Mutations in a minibinder designed against a bacterial DUF5069 protein

The target was a DUF5069 domain-containing protein from bacteria.

Target sequence: MTPEQKLALHALDLTQSSPRGPREMLGGLVIAARTLDKGRAFLLEQNGEYNFGGLLDMYLLDFIGLTLDQFREQISTGASDDEMAIWLKKQTSNKESIEIIRWNNQMRDKRLSELPDKSQMFLEEYVPRVIPANRRVYCWFDVYDIEEGRI

Starting binder sequence: MRKYSAEEEKAMKKRMKKLAREYLIETPKEQGYPEDIRKKLRRKLKKIYKLLDEGKNKKALKLLRGR

The two are predicted to dock like this:
Amino acid sequence: MTPEQKLALHALDLTQSSPRGPREMLGGLVIAARTLDKGRAFLLEQNGEYNFGGLLDMYLLDFIGLTLDQFREQISTGASDDEMAIWLKKQTSNKESIEIIRWNNQMRDKRLSELPDKSQMFLEEYVPRVIPANRRVYCWFDVYDIEEGRI
Amino acid sequence: MRKYSAEEEKAMKKRMKKLAREYLIETPKEQGYPEDIRKKLRRKLKKIYKLLDEGKNKKALKLLRGR
């Protein structure tokens, strides 16, 4: 199979469904499954309203030490989830296990107040309009999971 | 559902247009995003401006979020 055919087998159509949530792990990293779904869909022009290269994606890539283009290049090979997980472990092999664990927990716990100022300004408009008033947002990942129906 | 005044909506549109430009044009340029990604972001900016101008504020904000 060509790389393009492999990519089409693995990609979600994000005009019809949400990508995996930020809590979903791949290669031992939170966010990574979501970024992969968005990257695959972006390459096939099926990403709809989802951005490849948004703030979540860049926190992940900055931690690993990758550029957006480097991650996109790996996705374009048509790599499966298992192949991507192996590749991500190689990309983080210079990090101690506790370093990865701490980063995952920091991201899971990241409060809205810990985001860049411009993101906080945006979310002040966004949350009241999009998240039901009876739902409480404790951390950044909740905004994604509540809106997309995982919690 | 929260109710917003005409003045609140006008102020929101101005802030969001500024933020959208920063997120979709300025930051990707500064960070060296590939040109094909930047082209898609420019198209998204035009859609967001149109939605804001049409008063489709929730839809514009969902598109700007870029989940």

Every structure and every gain, loss or lack of change described here was computed, not measured.

The first mutant, Y23V/Y33Q, was predicted to weaken binding greatly. Tyr23, in the binder's first helix, had hydrogen-bonded to the target's Lys118 and Ser119. Tyr33, in the following loop, had bonded to the backbone of target Gly53 and rested against Met58 and Leu68. The mutant could not be placed reliably on the target, and the effects of losing each tyrosine could not be separated.

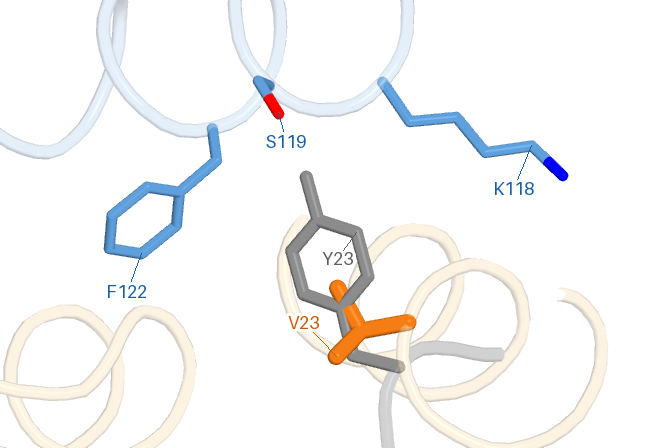
Y23V laid onto the earlier pose near target Lys118, Ser119 and Phe122, with the old side chain gray, the new one orange and target residues blue. These views use one predicted model apiece and draw its polar contacts as dashes; a bond that most other predictions lack is treated as absent in the text.

L64M, in the binder's third helix, was computed to be neutral. Methionine lay against the target's Phe122 as leucine had, and binder Tyr23 gained contact with that ring. A flexible hydrophobic side chain of similar size apparently served equally well, and the starting design was retained.

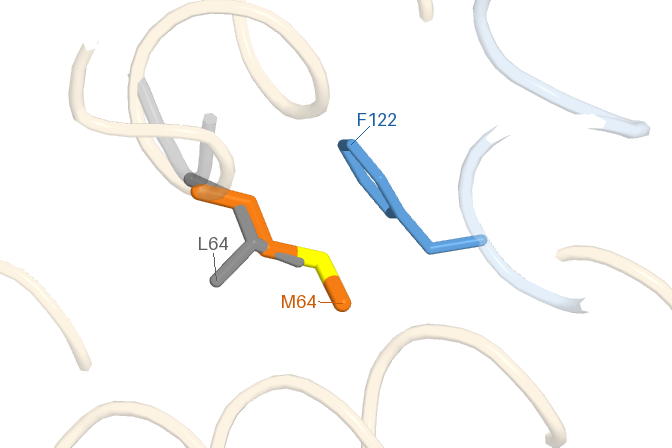
L64M beside target Phe122.

N57S, also in the third helix, left predicted binding about the same. Asparagine had no consistent partner on the target, and serine only grazed Arg129, as might be expected of a small polar exchange at the edge of an interface.

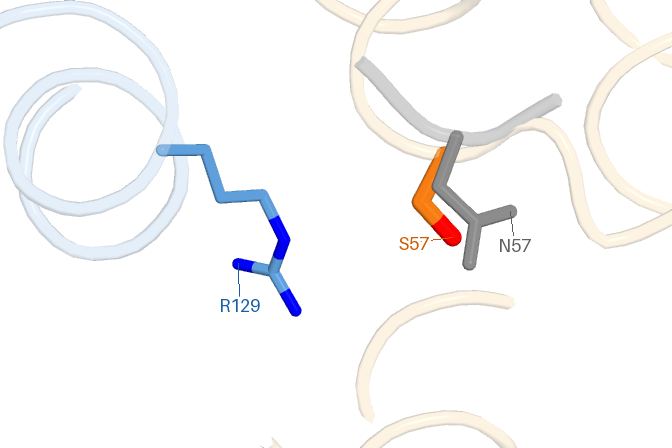
N57S near target Arg129.

Y4V/K58W was much less likely to bind, by the model. Tyr4, in the binder's opening loop, had leaned on target Arg129, whereas valine found no regular partner. In the third helix, tryptophan kept the lysine's contact with target Val130 and added Tyr126 and Arg129. Meanwhile, binder Glu9 lost its salt bridge to Arg129, and binder Met16 parted from target Phe122 and Glu125. The bulky indole may have disturbed this patch, though neither mutation was tested alone.

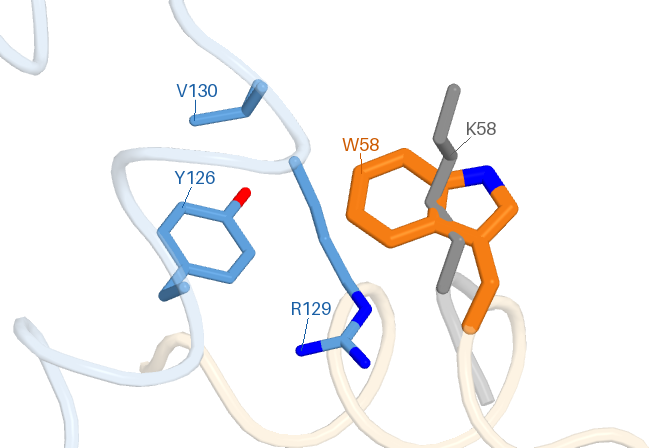
K58W with target Tyr126, Arg129 and Val130.

Y4E/M12S was expected to hurt binding. Glu4 did not keep the tyrosine's contact with target Arg129, and Ser12, in the first helix, scarcely reached Glu125 and Arg129, which methionine had covered. The binder's Glu9 salt bridge also disappeared, amid other contact gains and losses. Reduced coverage of this target helix was a plausible cause.

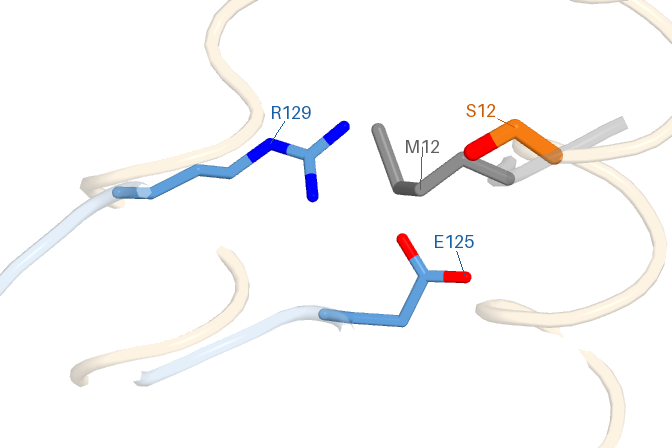
M12S beside target Glu125 and Arg129.

The mutant E22R/Y33F was computed to be unfavorable. Arg22, in the first helix, still touched target Lys118 but replaced a salt bridge with a pairing of like charges. Phe33 lay against target Gly53, Met58 and Leu68 but lacked the hydroxyl needed to bond to the Gly53 backbone. Either polar loss could have contributed.

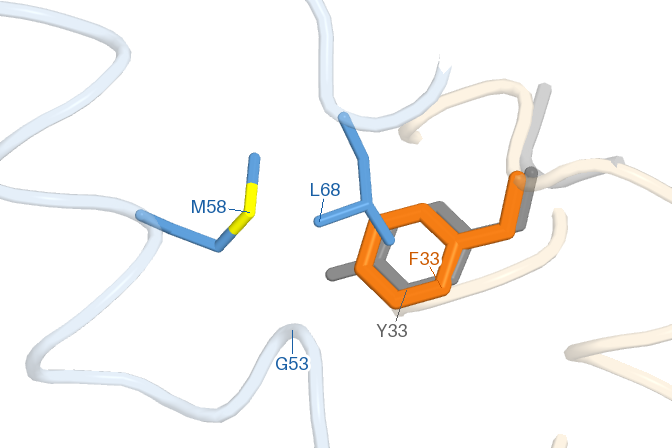
Y33F with target Gly53, Met58 and Leu68.

I37A, in the second helix, was predicted to weaken binding. Isoleucine had nestled among the target's Phe42, Phe52 and Leu68, which alanine was too short to reach. Hydrogen bonds from binder Lys44 and Gly66 to target Asn51 were lost too, suggesting that this hydrophobic anchor also steadied neighboring polar contacts.

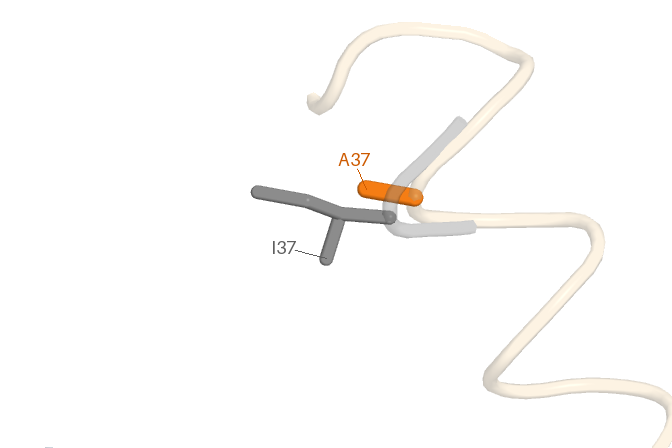
I37A with the old binder laid onto the new pose and no target residue close enough to be drawn.

Y23F/L24E, a pair of mutations in the first helix, was expected to hurt severely. Phenylalanine lacked the hydroxyl with which Tyr23 had bonded to the target around Lys118 and Ser119. Glutamate put a charge in place of Leu24, which had only brushed target Asn51 and may have supported the binder's own fold. No dependable complex was obtained, so both explanations remained tentative.

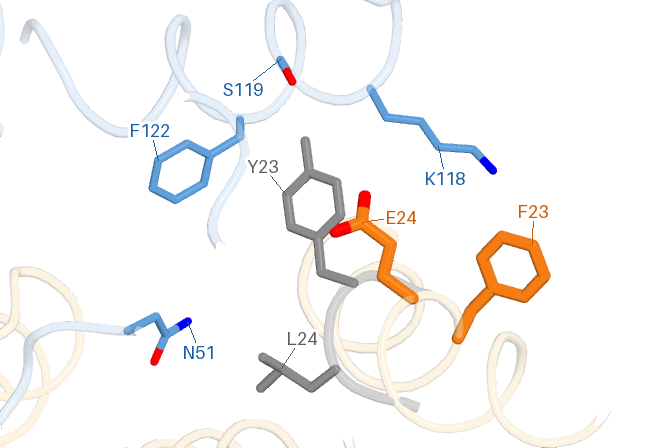
Y23F/L24E laid onto the earlier pose near target Asn51, Lys118, Ser119 and Phe122.

L64Y made the binder less likely to bind, by the model. Tyrosine touched target Phe122 just as leucine and methionine had, so the contacts did not explain the difference. A rigid ring with a polar tip may have fitted less comfortably than an aliphatic chain.

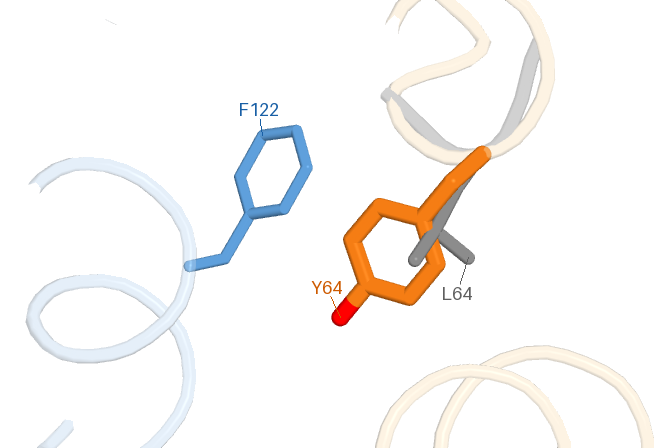
L64Y beside target Phe122.

L61F/L63V, in the third helix, was computed to be unfavorable. Phe61 kept the leucine's contacts with target Phe122, Glu125 and Tyr126 and added Arg129. Val63 still touched target Glu49, which gained a salt bridge from binder Lys47. These contacts gave no clear reason for the decline, although ring bulk or valine's poorer helix propensity might have mattered.

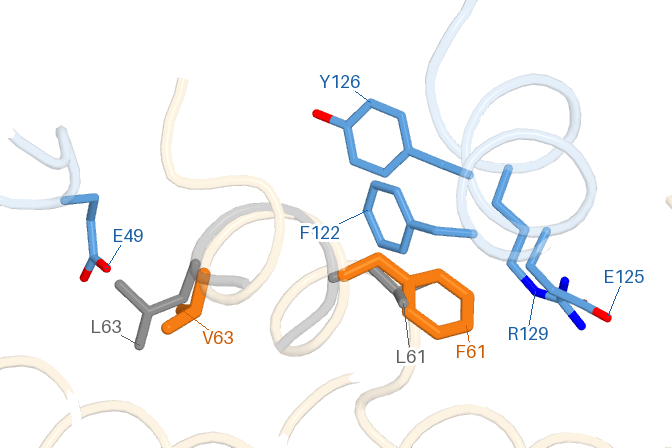
L61F/L63V with target Glu49, Phe122, Glu125, Tyr126 and Arg129.

D36K, in the second helix, was predicted to weaken binding. Aspartate had formed a salt bridge with target Arg72, while lysine found no lasting partner, and binder Pro34 lost contact with that arginine too. The position seemed to need a charge complementary to Arg72.

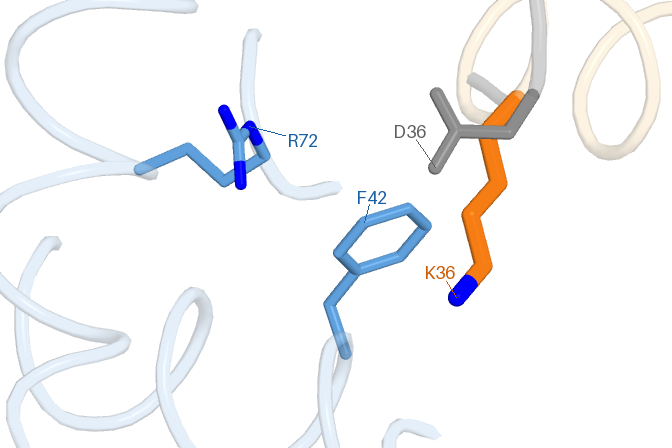
D36K near target Phe42 and Arg72.

Y33H was computed to be strongly unfavorable, and no reliable bound arrangement emerged. This mutant isolated the loop tyrosine. Histidine, shorter and more polar, probably could not both cover target Met58 and Leu68 and reach the Gly53 backbone. The starting sequence remained the best design so far.

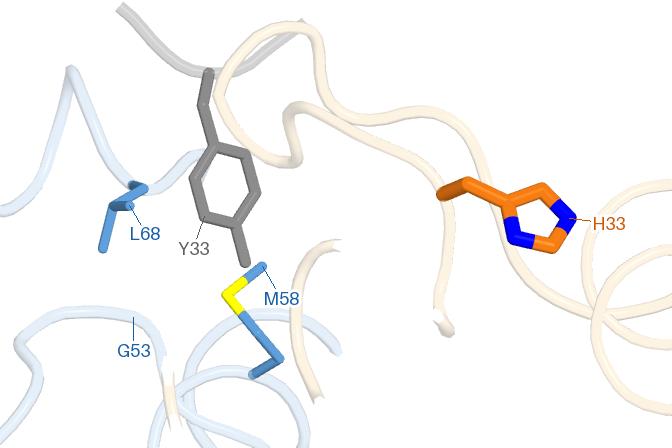
Y33H laid onto the earlier pose near target Gly53, Met58 and Leu68.

R65M, in the third helix, was predicted to strengthen binding. Arginine had lain against the target's Phe122, Tyr126 and Tyr144 and formed a salt bridge with Glu147. Methionine gave up the bridge, kept the aromatic contacts and reached Leu123 as well. This largely hydrophobic pocket apparently preferred an uncharged occupant, perhaps because sheltering a charge from water cost more than the bridge returned. The mutant became the best design so far and the basis for further mutations.

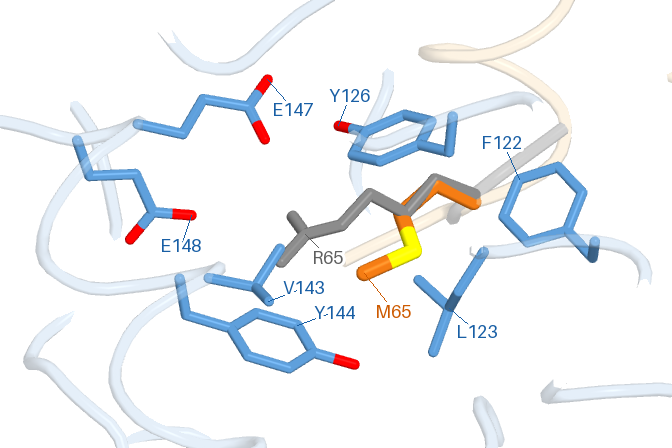
R65M among target Phe122, Leu123, Tyr126, Val143, Tyr144, Glu147 and Glu148.

On that background, L19N was expected to hurt. Leu19, in the first helix, had fitted against target Lys118, Met121 and Phe122. Asparagine made only glancing contact with Lys118 and Phe122, and its polar amide was presumably a poor match for this nonpolar surface.

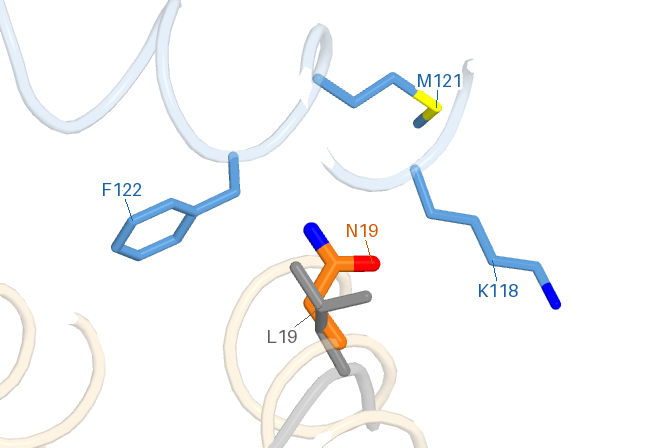
L19N with target Lys118, Met121 and Phe122.

Y4E/E9R had little effect on predicted binding. Both the loop tyrosine's contact with target Arg129 and the salt bridge to it from Glu9, in the first helix, vanished without replacement. These interactions therefore seemed dispensable. That pointed toward M12S and K58W as the costlier halves of the earlier pairs, although the backgrounds differed.

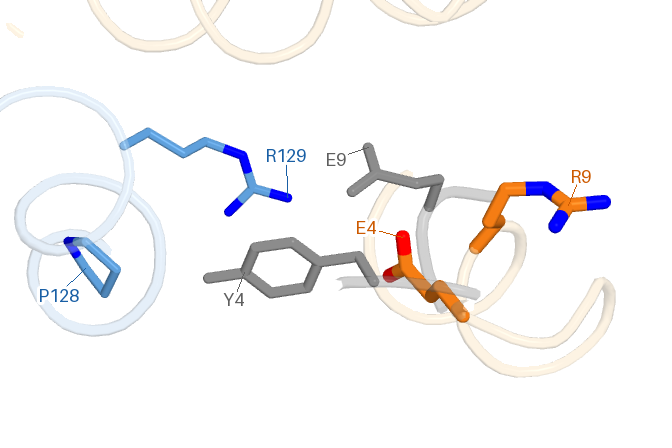
Y4E/E9R near target Pro128 and Arg129.

T27E/K40D was more likely to bind, by the model. Thr27, in the first helix, had lacked a regular partner, whereas glutamate formed a salt bridge with target Lys118. In the second helix, Asp40 stayed against target Phe42 and exchanged the lysine's hydrogen bond to that residue's backbone for one to Asn47. Binder Leu41 now touched target Asn51, and binder Lys44 moved a backbone hydrogen bond from target Glu49 to Gly48. Better polar pairing at either site could have explained the gain. Both mutations joined R65M in the best design so far.

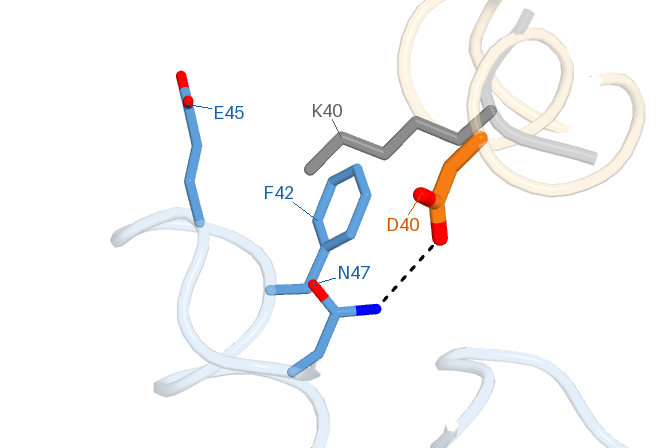
K40D with target Phe42, Glu45 and Asn47.

D36W was computed to be unfavorable relative to that design. Tryptophan spread across target Phe42, Phe52, Leu68 and Arg72 and hydrogen-bonded to Asp69, but the salt bridge to Arg72 was gone. Binder Tyr33, Pro34 and Ile37 also lost contacts with target Gly53, Arg72 and Phe52, respectively. The large ring seemed to gain surface at its neighbors' expense and, like lysine, could not supply the negative charge.

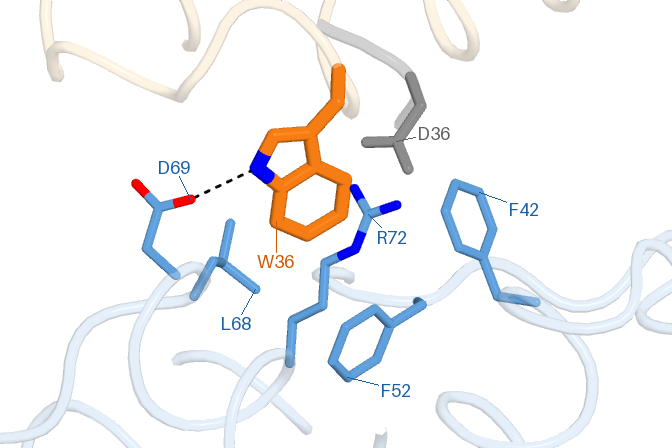
D36W among target Phe42, Phe52, Leu68, Asp69 and Arg72.

M12I/Q31D, in the first helix, was expected neither to help nor to hurt. Ile12 retained contact with target Glu125 but not Arg129, and Asp31 lost the glutamine's faint contact with target Met58. Isoleucine may have preserved enough nonpolar bulk where serine had not. The pair was not carried forward.

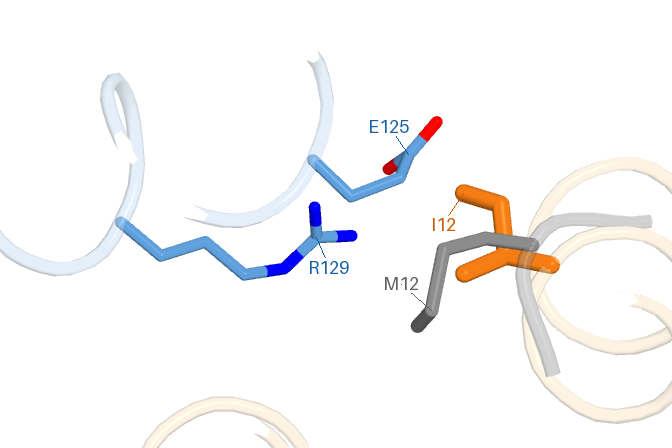
M12I beside target Glu125 and Arg129.

L61Q was computed to be roughly neutral. Glutamine stayed against target Phe122 and Tyr126, left Glu125 and hydrogen-bonded to Arg129. Binder Met16 lost contact with target Phe122 and Glu125, as did binder Tyr23 with the side of Lys118. The new bond may have offset those losses, and leucine was retained.

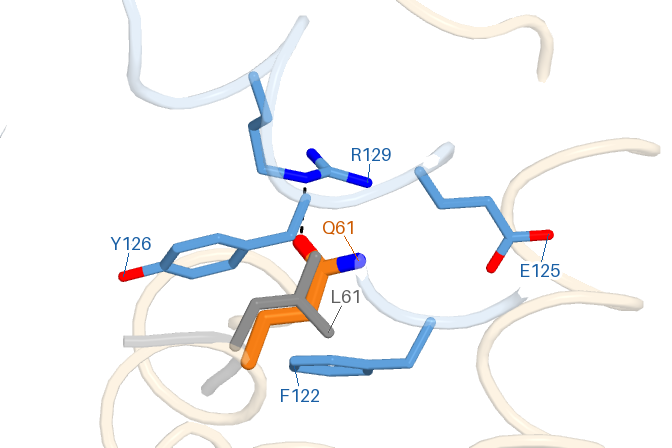
L61Q with target Phe122, Glu125, Tyr126 and Arg129.

The best design overall was T27E/K40D/R65M. It was far more likely to bind than the starting design, by the model, and its interface was predicted with confidence.

Final binder sequence: MRKYSAEEEKAMKKRMKKLAREYLIEEPKEQGYPEDIRKDLRRKLKKIYKLLDEGKNKKALKLLMGR

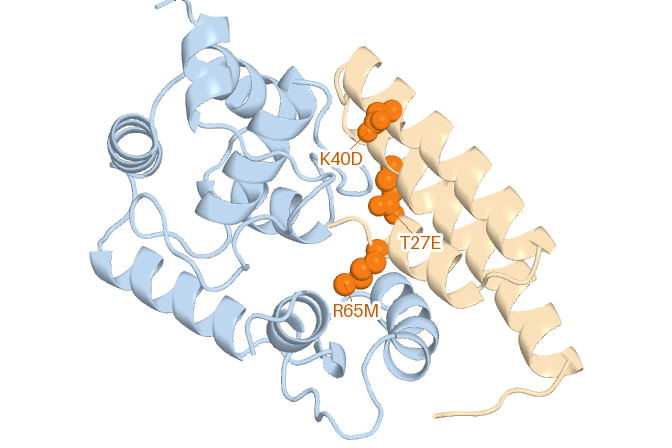
The final complex, with the target pale blue, the binder pale orange and side chains that differ from the start as orange spheres.

The predictions favored a binder that covered two hydrophobic regions of the target. Around target Phe122, they favored leucine at binder position 19, leucine or methionine at 64, and methionine over arginine at 65, facing Leu123, Tyr126 and Tyr144. In the other region, they favored Ile37 against target Phe42, Phe52 and Leu68, and especially Tyr33, whose ring covered Met58 and Leu68 while its hydroxyl reached Gly53. Binder Tyr23 and a sizable nonpolar residue at 12 also appeared worth keeping, although both were changed only in double mutants.

At the borders of these regions, the predictions favored acidic binder residues: Asp36 opposite target Arg72 and, on evidence from paired mutations, Glu22 and Glu27 by Lys118 and Asp40 by Asn47. Binder positions 4, 9, 31 and 57 appeared tolerant, and 61 accepted glutamine. The changes to avoid were shrinking the hydrophobic anchors or making them polar, placing positive charge opposite the target's Arg72 or Lys118, and introducing large rings at binder positions 36 and 64, and possibly 58 and 61, where added bulk did not bring better predicted binding.